# Side-chain substitutions in a minibinder against a Rap1a immunity protein

The target is a Rap1a immunity protein domain-containing protein from Pseudomonas.

Target sequence: MKEWIGAVALVGMLVSGNAMAVDGNDLLGWCKSALRTTDGTDRGNPTFGTGYCIATVTSVMDIVYGLGDELPLKYRASPPSGGIPYGQGMRIVVKYLEDNPKNLNHEGTVLTMAALRAAYPCTK

Starting binder sequence: GSEKRERIAAVLLRSFFFHLFSLLFALQSKGRKRDDVVEAAAAAAEAAEEAAEAFAKNDDDNPKSLEKQLEDLLEKLMKENKKLVSSMKPSED

Here is the predicted structure of the unmutated complex.
């Protein structure tokens, strides 16, 4: 029974091969589109990609910048006192991805965290 | 430190739920309704809530234990999020 249930789950994952994880290639394109929409240069309807970028960047900012020294050192960042606007965080992520094409094959949340931490590294 | 743990848990849960609901709205705005995705999202939300509550209720004041438990909670939340987002990503049509 358990072995059959586990086998069905594995087969289900294989059958769902087109449900791929989001990587930096997706994130970069989607965040550039999101910034065009928020800047008013693209007046089209929001897409899944726009929603993904906004949701991911704001959520990671809330954690990485909002918890401060309560985070383990490997997740910690030292942003300006009072934080930064979410749109600035999205620009930081886009810049990081454009500057680091060798990293684009990594998962989108990991890259968002890396970008936000790299912008405001802790010196100690 | 239950007060410190509760504050951390609240921030993490709020961020996780905000991210989750924002993605569901983005998916719904494309006119796609997937009952299996909504059910998976509810299951992920329950798992995240249970993990954060367990973290908040732990009364071990050891700073290294707190750091390790927080790291484990963050890794679990990121794993749940990665799995869920993969199921939401639109297929080529």

All structures and effects described here come from computation, and none has been measured in an experiment.

## The binder's first helix and the target's K74

The first candidate combines S15→A and H19→N in the binder's first helix and is predicted to improve binding. H19 lies against the target's A55, T56 and S59 and hydrogen-bonds to T56, whereas the shorter asparagine bonds to S59 and the backbone of A55. A15 gives up the serine's bond to the backbone of target S59, but keeps its own backbone bond to that residue and its contact with I63. Elsewhere, binder N81 loses a hydrogen bond to target T109. Either substitution could account for the gain, and both enter the template, the best design so far, on which each new candidate is built.

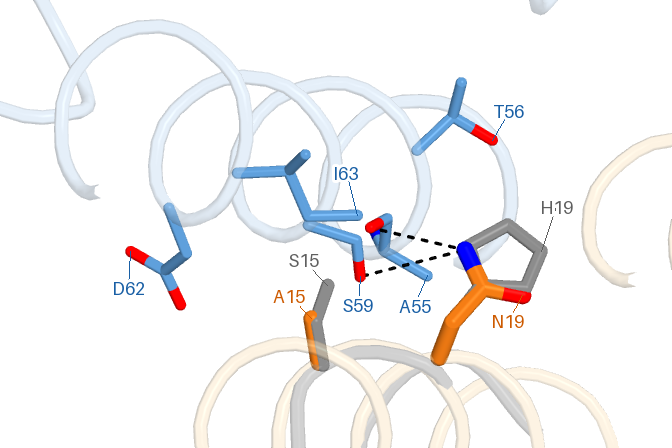
S15→A and H19→N beside target A55, T56, S59 and I63, with old side chains in gray, new ones in orange and target residues in blue. Only one of the repeated predictions is pictured each time, with dashes for its possible hydrogen bonds; the discussion ignores those that don't recur across predictions.

With A26→V and E71→Y, computed binding falls sharply, and no reliable binding mode emerges. In the template, A26 touches the target's F48, while E71, in the third helix, forms a salt bridge with target K74. Valine may crowd the ring and tyrosine cannot supply the charge, but their effects cannot be separated.

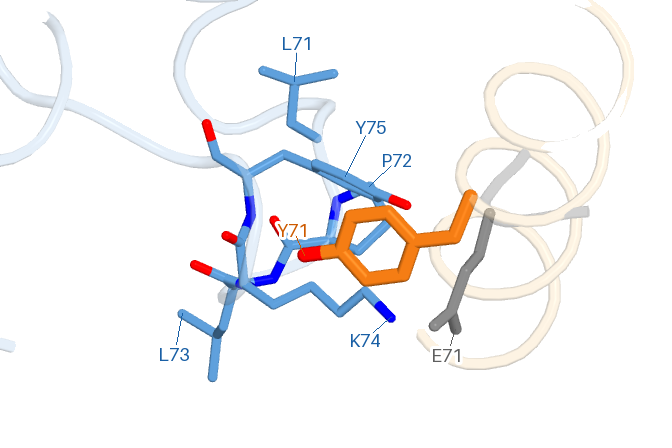
E71→Y near target P72, K74 and Y75, overlaid on the template's pose.

The pair I8→M and E75→Q comes out far behind in the prediction, with its placement on the target uncertain. Binder I8 rests against the target's L67 and E70, and binder E75 also pairs with K74. A more flexible side chain at 8, the lost charge at 75, or both could be responsible.

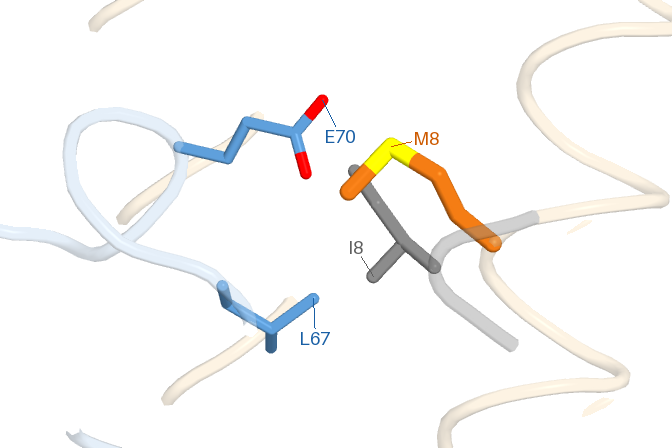
I8→M beside target L67 and E70, overlaid on the template's pose.

N19→Q alone is predicted to weaken binding. Glutamine still touches the target's A55, but trades the hydrogen bonds to S59 and the A55 backbone for one to T56, the partner of the original histidine. The extra methylene probably carries the amide past the spot where it fits best. The template keeps N19.

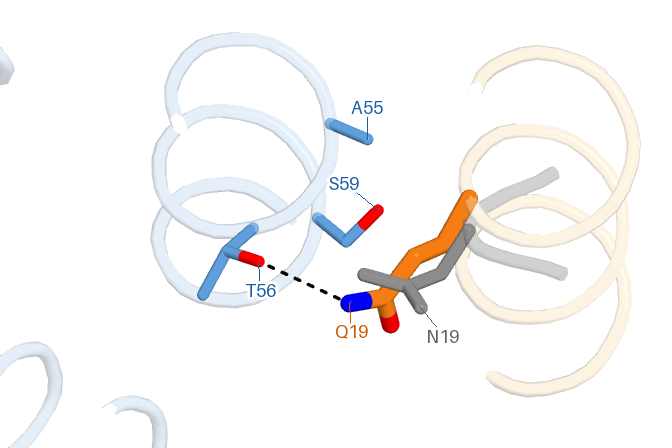
N19→Q with target A55, T56 and S59.

Making E75→Y and M78→V together sends computed binding far down and leaves the complex ill defined. The salt bridge from binder E75 to target K74 again becomes impossible, and valine may be too short to reach the target's T109 and M113 as methionine does.

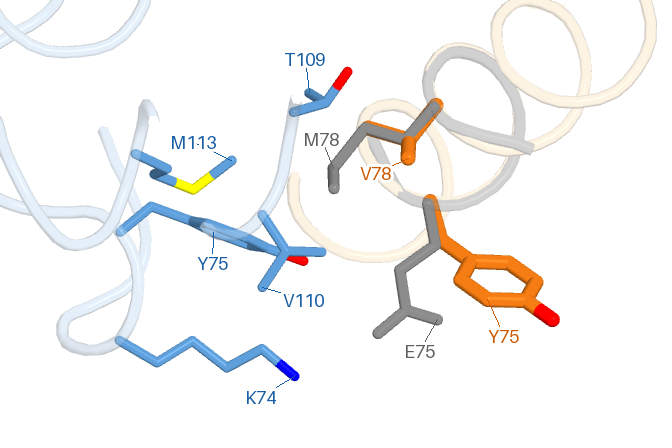
E75→Y and M78→V near target K74, T109 and M113, overlaid on the template's pose.

## The target's F48 patch and the stretch from I63 to P72

L23→D is predicted to impair binding severely, and the binder finds no dependable position. L23 sits in a nonpolar patch made by the target's F48, Y52 and A55. Aspartate would remove that packing and bury a charge among residues unable to neutralize it, a likely reason for the loss.

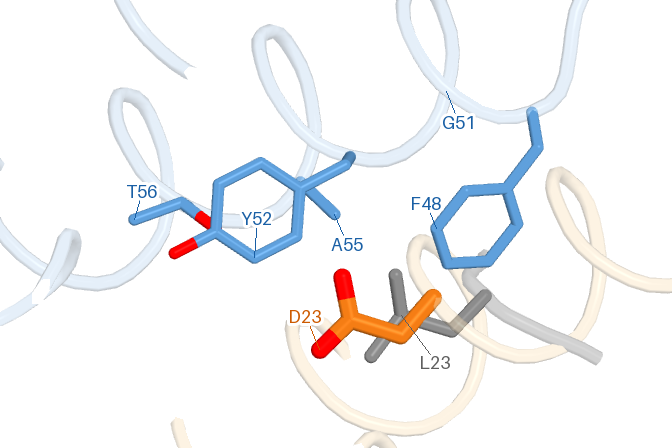
L23→D among target F48, Y52 and A55, overlaid on the template's pose.

E67→M, in the third helix, also finishes far behind in the prediction, without a credible docked structure. The glutamate's only contact is with the target's P72, against which methionine could in principle lie equally well. The contacts do not explain this result.

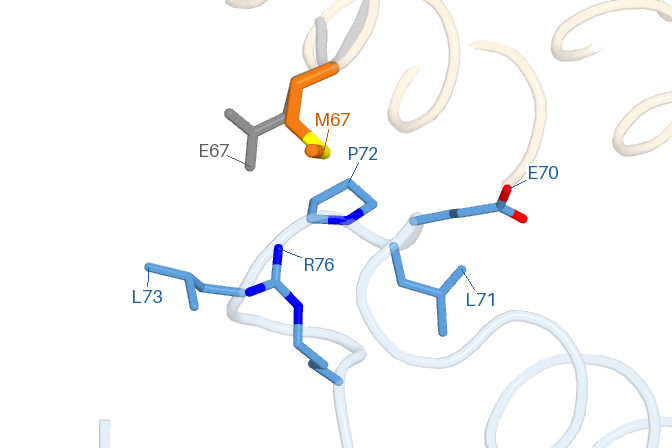
E67→M near target L71 and P72, overlaid on the template's pose.

For K4→M with L12→D, computed binding drops steeply and the arrangement of the chains is unresolved. Binder K4 lies beside the target's acidic E70, and L12 covers its I63 and L67. The candidate removes a complementary charge and puts a carboxylate on a hydrophobic surface, and either may be costly.

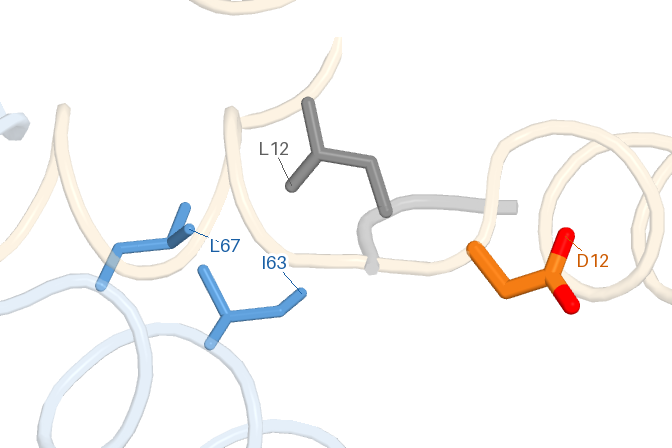
L12→D facing target I63 and L67, overlaid on the template's pose.

I8→F is predicted to weaken binding greatly, with no trustworthy model of the complex. Phenylalanine is hydrophobic like isoleucine, so the space beside the target's L67 and E70 seems to select for shape. A preference for a compact, branched side chain would also fit the earlier candidate carrying methionine here.

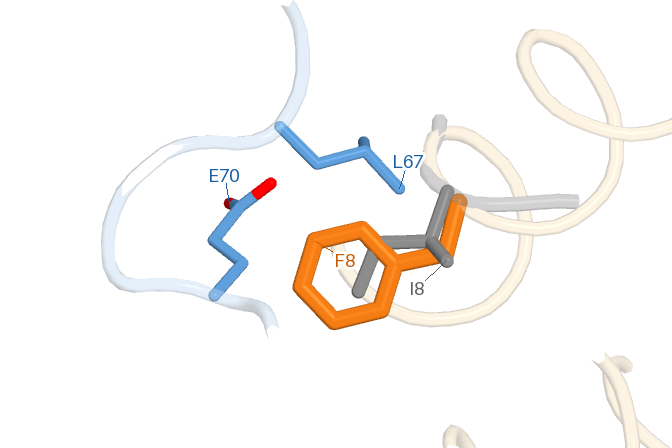
I8→F beside target L67 and E70, overlaid on the template's pose.

## Salt bridges and nonpolar contacts across the interface

The candidate with R7→L and V85→L falls far behind in the prediction and lacks a well-defined binding mode. Leucine cannot reproduce the salt bridge between binder R7 and target E70. At 85, where valine meets the target's V22 and Y52, the longer side chain may not fit.

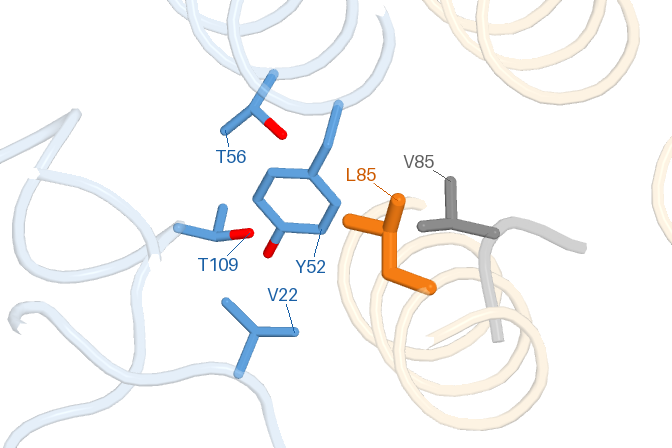
V85→L with target V22, Y52, T56 and T109.

L23→F together with E71→L is predicted to impair binding heavily, leaving the docking in doubt. An aromatic ring could overfill the leucine's place among the target's F48, Y52 and A55. However, binder position 71 also loses the charge that pairs with target K74, so the ring may not be the cause.

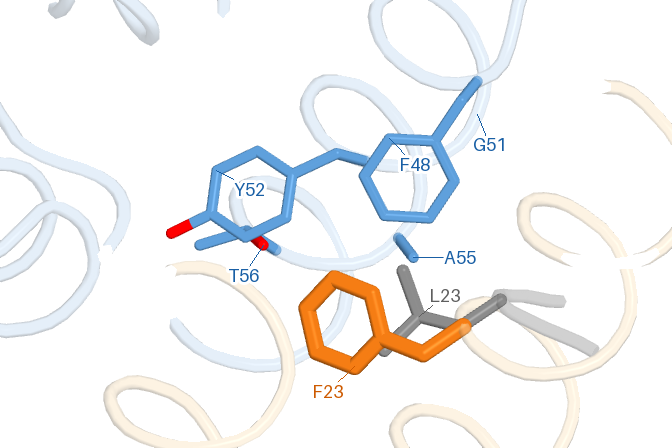
L23→F among target F48, Y52 and A55, overlaid on the template's pose.

Under E67→R and K89→E, computed binding goes down a long way, and no convincing complex forms. Binder K89, in the loop after the third helix, touches the target's V22 and W30 and forms a salt bridge with D26, which a glutamate would be expected to repel. Yet binder position 67, beside target P72, has already proved sensitive on its own.

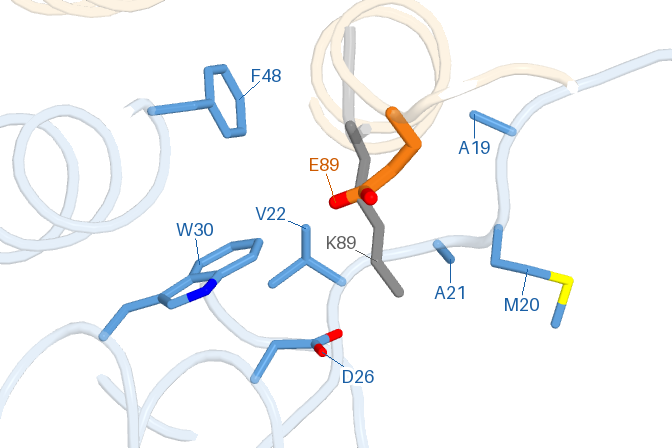
K89→E near target V22, D26 and W30, overlaid on the template's pose.

L74→Y comes out well behind in the prediction, by a large margin and with no secure placement. The binder's leucine rests against the target's Y75. Tyrosine brings a rigid ring and a hydroxyl that needs a partner, and the site probably cannot accommodate them.

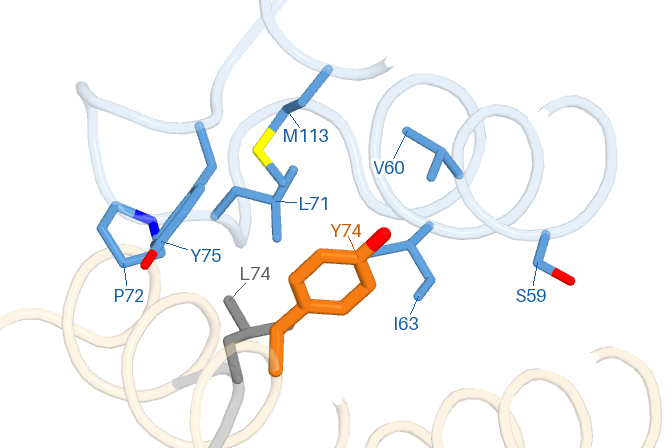
L74→Y near target I63, L71, Y75 and M113, overlaid on the template's pose.

L12→I with M88→F is predicted to weaken binding drastically, and the bound geometry is unreliable. Binder L12 contacts the target's I63 and L67, and M88 contacts its F48. Both stay hydrophobic, which points to shape: isoleucine branches closer to the backbone, and phenylalanine is less adaptable than methionine. Which matters more is unknown.

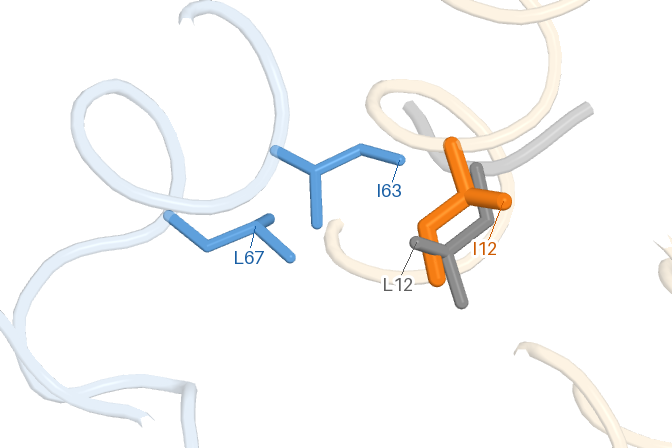
L12→I with target I63 and L67.

Combining R7→I and E71→K lowers computed binding steeply, again without a settled position for the binder. Isoleucine cannot pair with the target's E70, and lysine would face the like charge of target K74. This fits the other losses involving binder positions 7 and 71, although neither is ever changed alone.

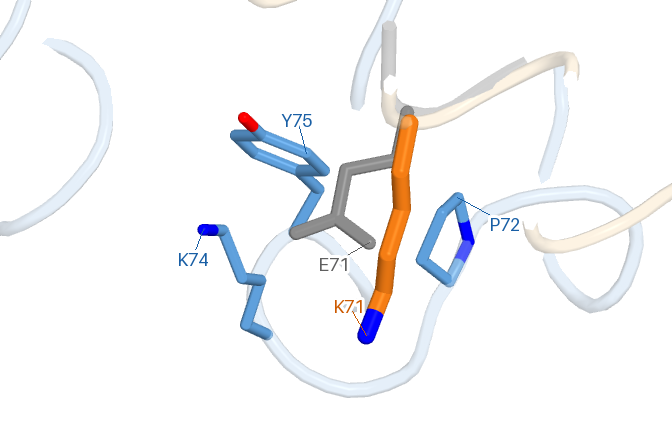
E71→K near target P72, K74 and Y75, overlaid on the template's pose.

## Along the binder's first helix

A15→G is predicted to impair binding greatly, with no dependable structure for the complex. The alanine's methyl group fits against the target's S59 and I63. Glycine removes that group and tends to destabilize helices, so this position probably needs at least a small side chain, as serine and alanine provide.

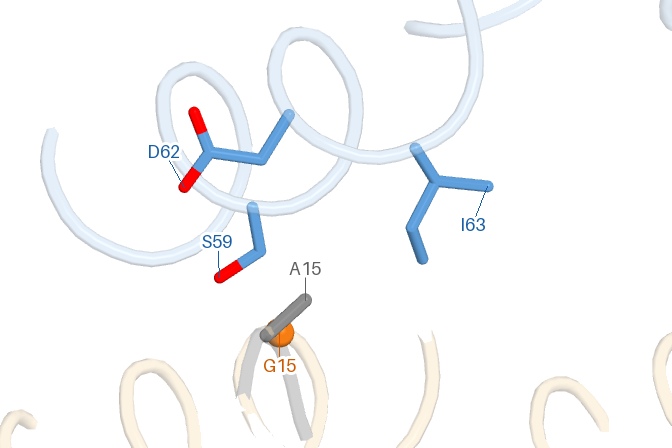
A15→G near target S59, D62 and I63, overlaid on the template's pose.

K4→R with S22→I is predicted to strengthen binding. Where the lysine merely lies against the target's E70, arginine adds a salt bridge. Binder S22 touches target A55, and isoleucine extends this contact to G51, whose lack of a side chain plausibly leaves room for a larger nonpolar group. The backbone hydrogen bond from binder A15 to target S59 disappears. The gain belongs to the pair, and both substitutions join the template.

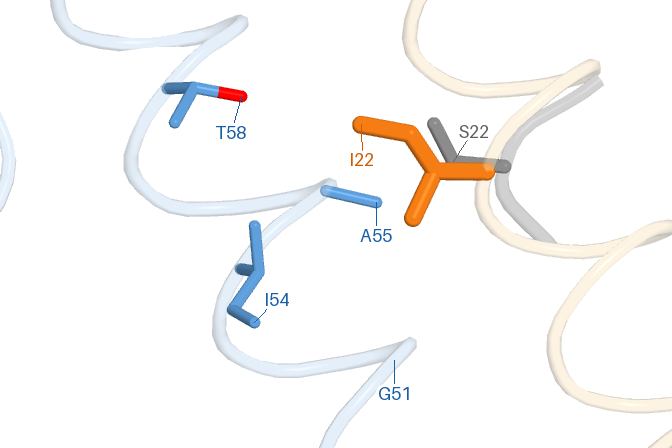
S22→I with target G51, I54, A55 and T58.

On this template, L23→Q and K82→A come out far behind in the prediction, with the binding mode uncertain. Glutamine places a polar amide against the target's F48, Y52 and A55, echoing the aspartate tried there. Alanine also removes the long side chain by which binder K82 reaches target E107, and this may contribute.

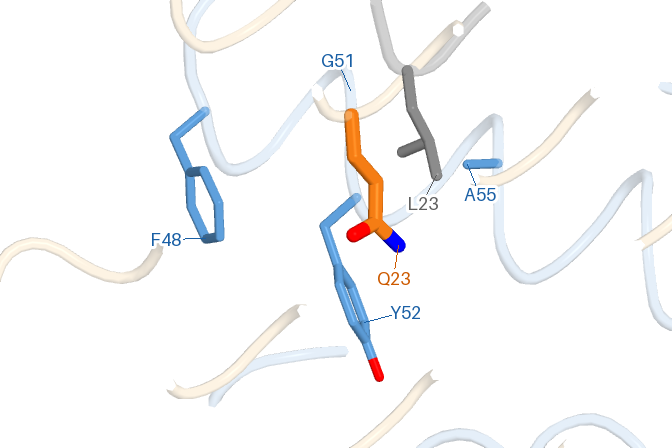
L23→Q among target F48, G51, Y52 and A55.

K30→E, in the first helix, is predicted to improve binding by a large margin. The lysine only grazes the target's F48, whereas glutamate lies against T47 and F48 and hydrogen-bonds to the F48 backbone. Binder L27 also comes into contact with F48. A carboxylate can accept a bond from a backbone NH, which lysine cannot, and this may draw the helix closer. The substitution is kept.

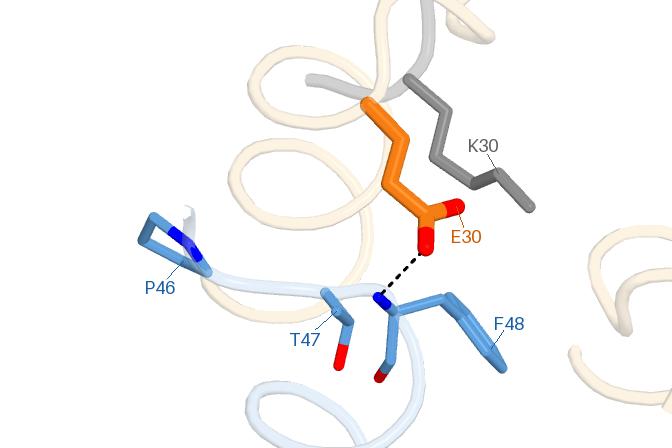
K30→E with target P46, T47 and F48.

## What the target asks of a binder

The best design carries K4→R, S15→A, H19→N, S22→I and K30→E. It comes out far ahead of the starting binder in the prediction, and its interface is modelled with confidence.

Final binder sequence: GSERRERIAAVLLRAFFFNLFILLFALQSEGRKRDDVVEAAAAAAEAAEEAAEAFAKNDDDNPKSLEKQLEDLLEKLMKENKKLVSSMKPSED

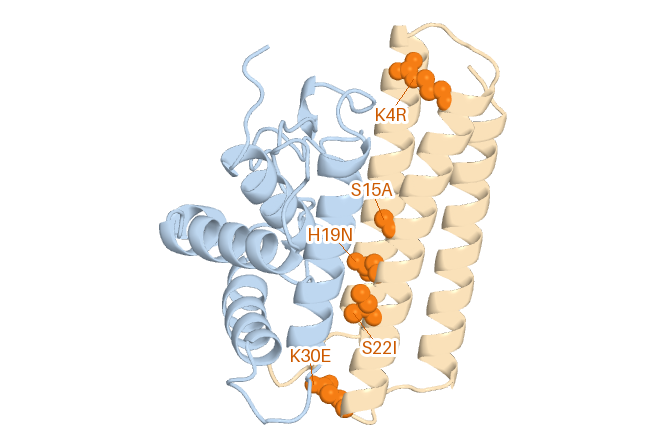
The final complex, with the target in pale blue, the binder in pale orange and side chains that differ from the start as orange spheres.

The predictions favor closely fitted aliphatic side chains on the target's nonpolar surfaces. Binder L23 covers target F48, Y52 and A55, with A26, L27, M88 and P90 also gathered around F48. Binder I8, V11 and L12 cover the target's I63–L67 patch, I22 meets G51 and A55, and L74 meets Y75.

Polar groups are favored where their reach matches a partner. The clearest cases are binder E30 at the backbone of target F48 and binder N19 at target A55 and S59, with a small alanine nearby at 15. The favored design also answers the target's charges, with R4 and R7 at target E70, E71 at target K74 and K89 at target D26, although these positions are tested only alongside other substitutions.

Taken singly, the binder substitutions that the predictions disfavor are aspartate at 23, phenylalanine at 8, tyrosine at 74, glycine at 15, glutamine at 19 and, for reasons that remain unclear, methionine at 67. Removing or reversing the paired charges also appears best avoided.